The target is the archaeal NusA-like transcription termination signal-binding factor.

Target sequence: MEITGEDLKLINLFESVTGVIPSDMEAVEDGIVFLVDEANLGKAIGKKGANIQKLRTKLRKNVLVSKDGDDPEEFIRGFFNNIDILSFEIREAPGQKVAFIAVPDTQRGIAIGRAGIRVKAAKAFLKKKFGTDLMLKTRRVG

Starting antibody Fv, with heavy (HC) and light (LC) chains each numbered sequentially: VH: QITLKESGPTLVKPTQTLTLTCTFSGFSLSNAEMALSWIRQPPGKALEWLALIESEYDNDNNPSLKSRLTVTKDTSKNQVVLTMTNMDPVDTATYYCARSYYFWGFDYWGQGTLVTVSS VL: DIQMTQSPSSLSTSVGDRVTITCRASQGIYFNLAWYQQKPGKAPKLLIYEADMLQSGVASRFSGSGSGTDFTFTISSLQPEDVATYFCQQYYSDPWTFGQGTKLEIK

A model of the two together, with the target as the first chain:
Amino acid sequence: MEITGEDLKLINLFESVTGVIPSDMEAVEDGIVFLVDEANLGKAIGKKGANIQKLRTKLRKNVLVSKDGDDPEEFIRGFFNNIDILSFEIREAPGQKVAFIAVPDTQRGIAIGRAGIRVKAAKAFLKKKFGTDLMLKTRRVG
Amino acid sequence: QITLKESGPTLVKPTQTLTLTCTFSGFSLSNAEMALSWIRQPPGKALEWLALIESEYDNDNNPSLKSRLTVTKDTSKNQVVLTMTNMDPVDTATYYCARSYYFWGFDYWGQGTLVTVSS
Amino acid sequence: DIQMTQSPSSLSTSVGDRVTITCRASQGIYFNLAWYQQKPGKAPKLLIYEADMLQSGVASRFSGSGSGTDFTFTISSLQPEDVATYFCQQYYSDPWTFGQGTKLEIK
């Protein structure tokens, strides 16, 4: 994993506010997503989300904190833990690995997130961490 | 699958202590992204947030009622208990327990219980 | 405390009409704003969180917009089942507070 000087500044700020060193981060167009180990998730969020609000104020950007994971499925399920993952499938071809996930059509907006921050970060993390592209599909339920 | 239900007395006399229990299922307060709140609504009036409890921190009470409120949890029983001292007729309201994910509003609510405070 | 002021306090309109309700916060709350629907005798139902995010299972005719202090809730085409009171709520700072509500009726 390559870490830029700008990334180091963000990591240091996150630690100074939360007392937690993030395990990973991705800056996307309209926000920043930090990953932490599950044991540190509550501390990173803070009481009533106070640490997240403080980070948003200091960075003047949206900020999210999510659980890290050790494989593509664990990561996706932890990252999107407030939506139903109806199916998860990895398809491999020479030089390409793609995770296909299906969510209920009624939860598509939640998976995308405000200004697309969740889906953009999920795609970036999955590619960086596991060399895997993400295809999000919806499925009608009910 | 996610459910919350309030239980306790529906009639309380002035000065008595109210104890309400929220029993929930389908999620765990040991999950750091989940929190549970008590919220009340006097008849015909706006909702008022009372208190919040989460996995990592003690409860956080509405400052205007802080000295009157105690919230405790039993994560093994999936229960949260609200205790409110020195009840007064102005405290007559429907009391709700409600869940929040992350802090993004209250996505699941109990049906509520009307508590009447009168002599 | 952050005061949430809704406008109008009540509204009567026709099926198929566009409905707009506004909510103003007494100070900046970024996008930490939720909208709820409440029918008589029932608990509130979350419709919108983070100012513009549609909650799971909520019809696409409902939407929200705004940031800072001024927020708008819209029903693009009013349906008979939308008769209810609508509330905004801030979750930016302690204590979390709700608007007084807007009662929506069909004439």

All structures and binding outcomes described here are computed predictions, not measurements.

## Mutant 1

Is HC F103Y, in CDR-H3, good or bad for binding?

Result: Neither; predicted binding is about the same. The phenylalanine lies against target G49, I52 and R56, whereas tyrosine meets I45, K48 and G49. Either ring seems to find enough surface to cover. The starting design remains the template, the best design so far and the basis of the next mutant.

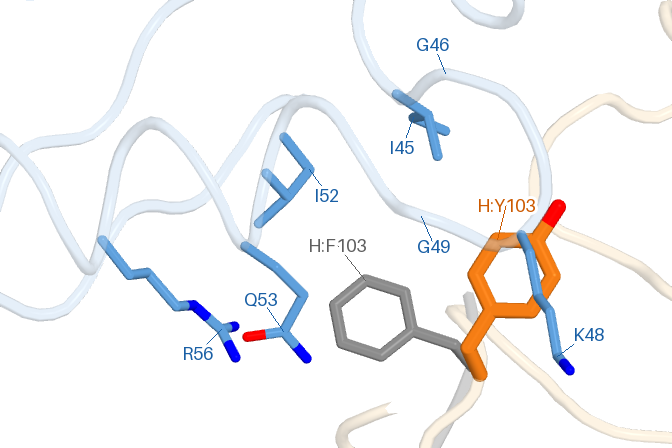
HC F103Y near target I45, K48, G49, I52 and R56, with the old side chain gray, the new one orange and target residues blue. Only one of the repeated predictions is pictured each time, with dashes for its possible hydrogen bonds; the discussion ignores those that don't recur across predictions.

## Mutant 2

Should LC Y30D, in CDR-L1, be avoided?

Result: No, it boosts predicted binding and joins the template. Neither residue touches the target consistently, so direct contacts do not explain the gain. An added negative charge may suit this lysine- and arginine-rich face of the target.

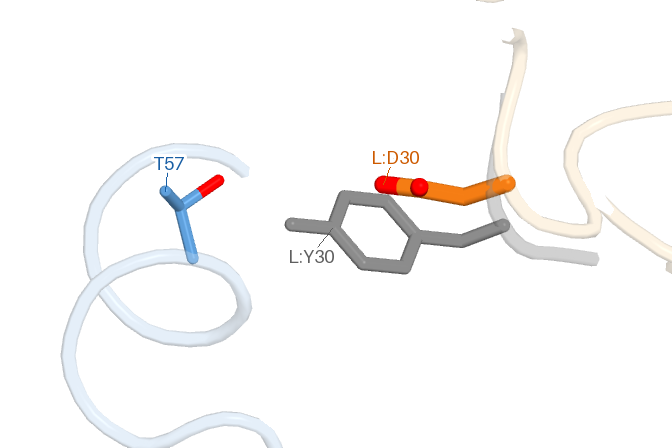
LC Y30D with target T57.

## Mutant 3

Could LC D94Y, in CDR-L3, weaken the interaction with the target?

Result: Yes, it is predicted to weaken it greatly, and the template is unchanged. The aspartate forms a salt bridge with target K48. With a bulky, neutral tyrosine there, the antibody cannot be placed reliably on the target, suggesting that the charge pair is an anchor.

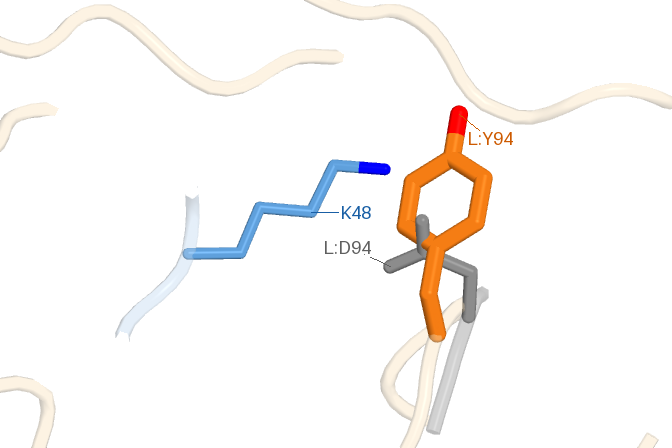
LC D94Y with target K48.

## Mutant 4

Good or bad for binding: HC E56Y, in CDR-H2?

Result: Good, by prediction, and it is carried forward. Glutamate only grazes target A39, G42 and K43, while tyrosine settles against G42 and K43. Glycine leaves the helix backbone exposed, which probably suits a flat ring.

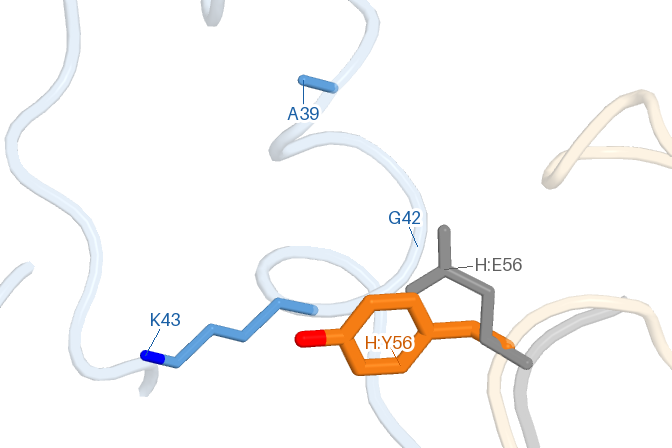
HC E56Y with target A39, G42 and K43.

## Mutant 5

Should HC Y57Q, in CDR-H2, be avoided?

Result: Yes, modelled binding drops, so tyrosine stays. Its ring covers target G46 and K47, but glutamine reaches only K47, and neighboring HC Y56 loses target K43. A slimmer, flexible side chain seems to cover this target loop less well.

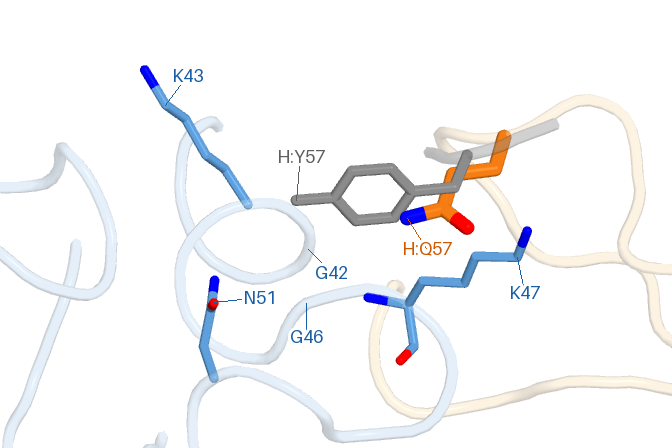
HC Y57Q with target K43, G46 and K47.

## Mutant 6

Could HC Y101L, in CDR-H3, weaken the interaction?

Result: Yes, weaker binding is expected, and the replacement is dropped. Tyrosine hydrogen-bonds to target N81 and R118 and rests on N82. Leucine keeps the N82 contact and adds target I110, but its side chain cannot form hydrogen bonds. The extra nonpolar contact apparently fails to compensate.

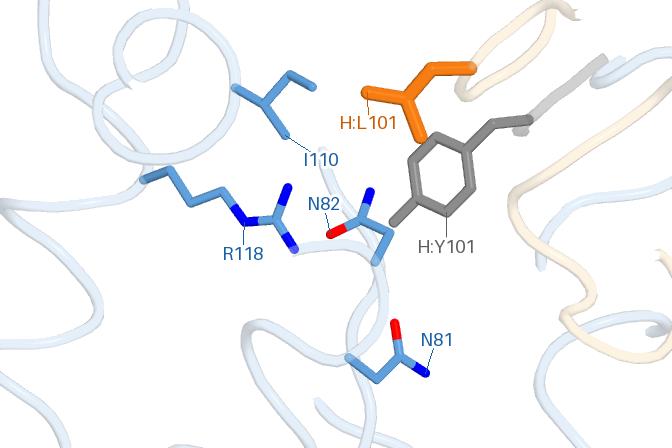
HC Y101L with target N81, N82, I110 and R118.

## Mutant 7

Is LC M53H, in CDR-L2, good or bad for binding?

Result: Bad, in the prediction, so the template stands. Methionine lies along target G113 and R114, while histidine touches only R114. LC F31 and LC E50 also lose contacts with that arginine. A flexible, nonpolar chain may follow this loop better than a polar ring.

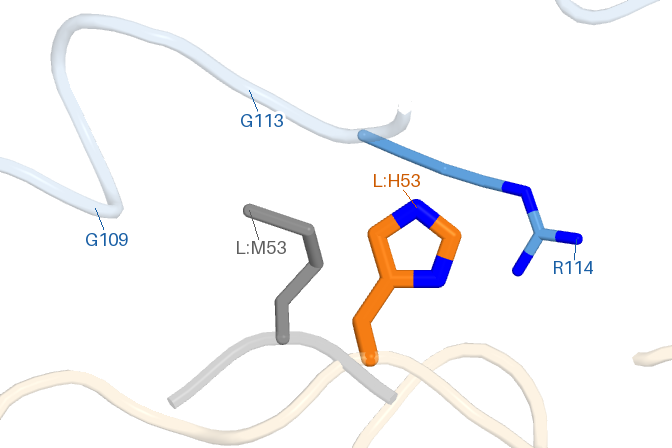
LC M53H with target G109, G113 and R114.

## Mutant 8

Should LC F31I, in CDR-L1, be avoided?

Result: No, it greatly boosts predicted binding and enters the template. Phenylalanine contacts target R56 and R114, and isoleucine only R56. Meanwhile, the salt bridge to target R56 passes from LC E50 to LC D30, and HC Y102 gains contact with target L64. The smaller side chain may let its neighbors fit better around the arginine.

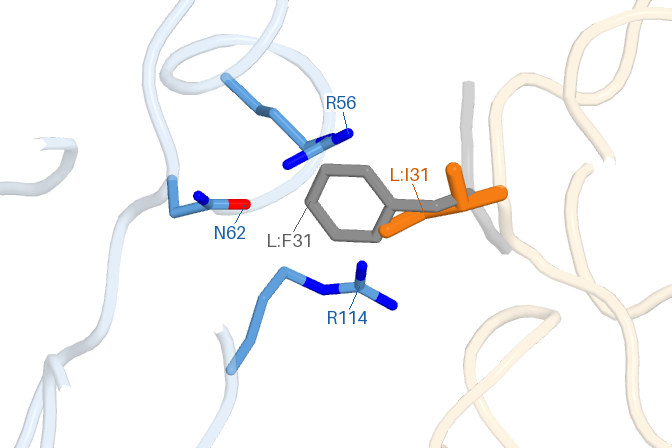
LC F31I with target R56, N62 and R114.

## Mutant 9

Could LC M53D, in CDR-L2, weaken the interaction?

Result: Yes, computed binding weakens, and methionine is retained. Aspartate makes a salt bridge with target R114 but, like histidine, gives up target G113. Nonpolar coverage of both loop residues seems worth more than another charge pair, perhaps because LC D52 already supplies one.

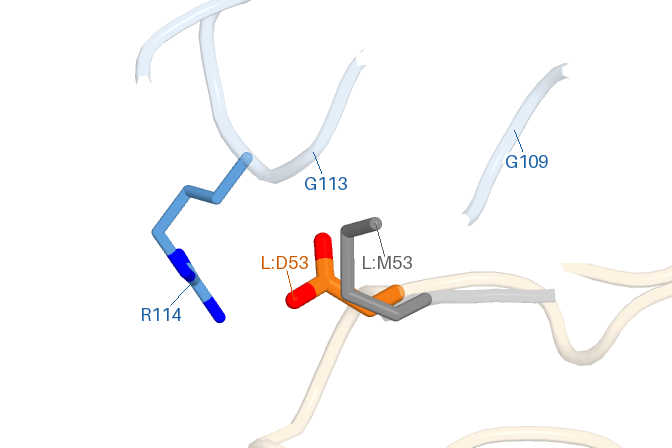
LC M53D with target G109, G113 and R114.

## Mutant 10

Good or bad for binding: LC W96Q, in CDR-L3?

Result: Bad; predicted binding falls sharply, so tryptophan stays. Its ring presses against target K48, whereas glutamine makes no lasting target contact. The salt bridge between LC D30 and target R56 also disappears. The broad ring probably helps enclose the lysine's long side chain.

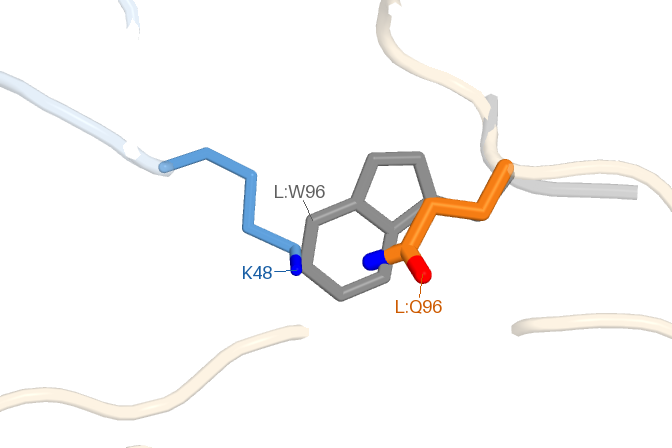
LC W96Q with target K48.

## Mutant 11

Should HC Y101N, in CDR-H3, be avoided?

Result: Yes, modelled binding drops steeply, and the template keeps tyrosine. Asparagine loses the hydrogen bonds to target N81 and R118 and merely brushes N82. Taken with the milder loss for leucine, this suggests that the position needs both bulk and a polar group with a long reach.

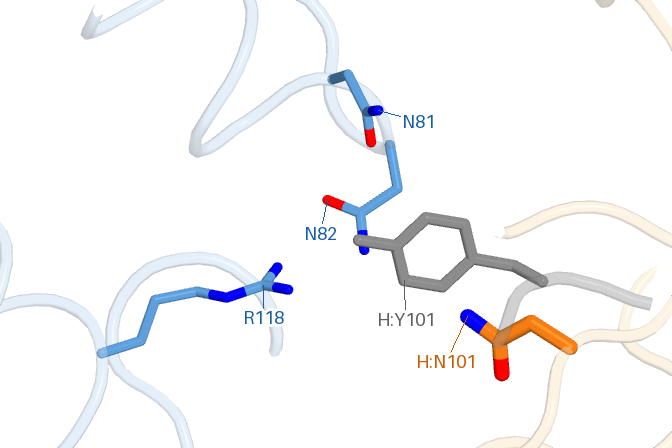
HC Y101N with target N81, N82 and R118.

## Mutant 12

Could LC Y92M, in CDR-L3, weaken the interaction?

Result: Unlikely; binding is expected to stay similar, and the template is unchanged. Tyrosine and methionine both just skim target Q53, so there seems to be little contact to lose.

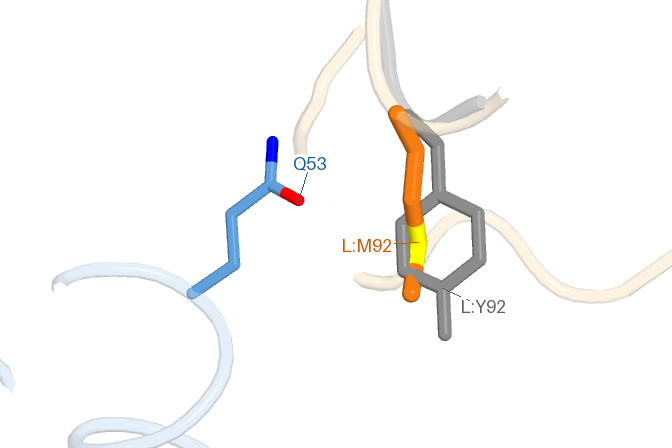
LC Y92M with target Q53.

## Mutant 13

Is LC Y92S, at the same position, good or bad for binding?

Result: Neither, according to the prediction, so tyrosine remains. Serine has the same glancing contact with target Q53. Three very different side chains fare alike, implying that this one contributes little.

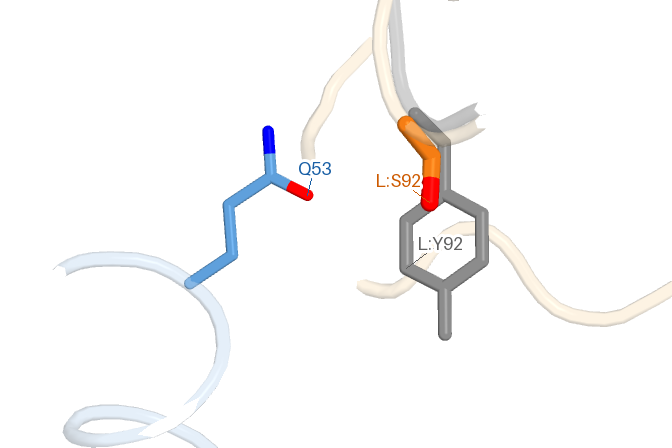
LC Y92S with target Q53.

## Mutant 14

Should LC D30Y, which restores the starting residue in CDR-L1, be avoided?

Result: Yes, predicted binding drops, and aspartate is kept. Tyrosine still touches target R56 but cannot form aspartate's salt bridge, which returns to LC E50. LC I31 also shifts from target R56 to R114. Aspartate was favored even before its bridge appeared, so its charge may help beyond that single pairing.

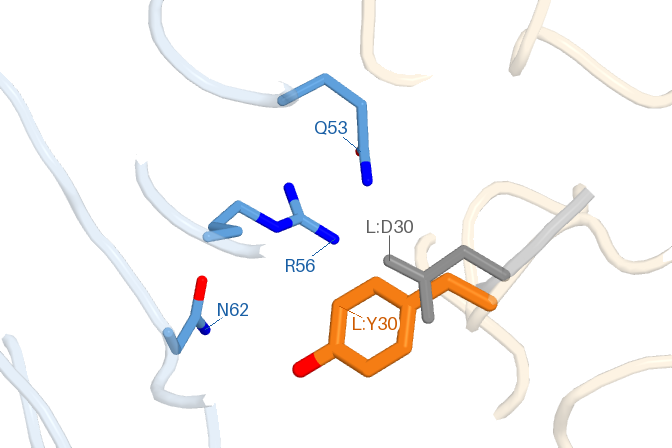
LC D30Y with target Q53, R56 and N62.

## Mutant 15

Could HC Y56E, which restores the starting residue in CDR-H2, weaken the interaction?

Result: Yes, it is predicted to, so tyrosine stays. The ring spans target G42 and K43, while glutamate meets only G42 and forms no salt bridge with the lysine. Again, covering this helix seems to matter more than offering it an opposite charge.

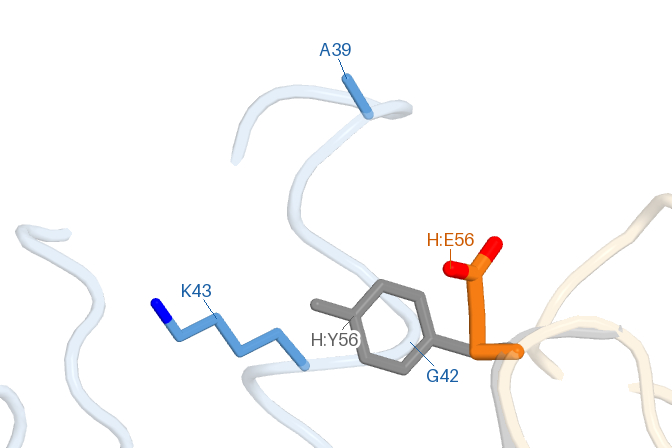
HC Y56E with target A39, G42 and K43.

## What the target wants from a binder

The best design is HC E56Y + LC Y30D + LC F31I, predicted to bind far better than the start, with a confidently modelled interface.

Final sequence: VH: QITLKESGPTLVKPTQTLTLTCTFSGFSLSNAEMALSWIRQPPGKALEWLALIESYYDNDNNPSLKSRLTVTKDTSKNQVVLTMTNMDPVDTATYYCARSYYFWGFDYWGQGTLVTVSS VL: DIQMTQSPSSLSTSVGDRVTITCRASQGIDINLAWYQQKPGKAPKLLIYEADMLQSGVASRFSGSGSGTDFTFTISSLQPEDVATYFCQQYYSDPWTFGQGTKLEIK

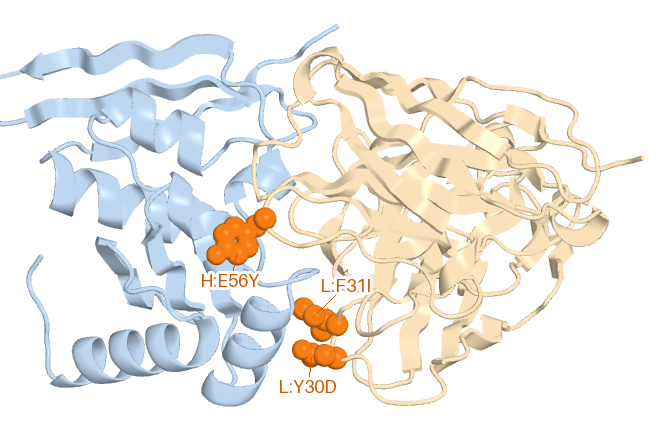
The final complex, with the target pale blue, the binder pale orange and the side chains of HC E56Y + LC Y30D + LC F31I as orange spheres.

The predictions favor a binder that surrounds target K48 with an acid at LC 94 and a broad aromatic ring at LC 96, and that reaches target N81, N82 and R118 with tyrosine at HC 101. Replacements at these three positions cause the largest predicted losses.

They also favor tyrosines at HC 56 and HC 57 over target G42, K43, G46 and K47, aspartate at LC 30 and isoleucine at LC 31 beside target R56, and flexible, nonpolar methionine at LC 53 along target G113 and R114. HC 103 accepts phenylalanine or tyrosine, and LC 92 tolerates large and small side chains.

The predictions argue against removing the acids at LC 30 and LC 94, shrinking the rings at HC 56, HC 57, HC 101 or LC 96, and putting a bulky ring at LC 31. A nearby positive charge on the target does not by itself call for an acid: at HC 56 and LC 53, side chains that cover more of the surface are predicted to bind better.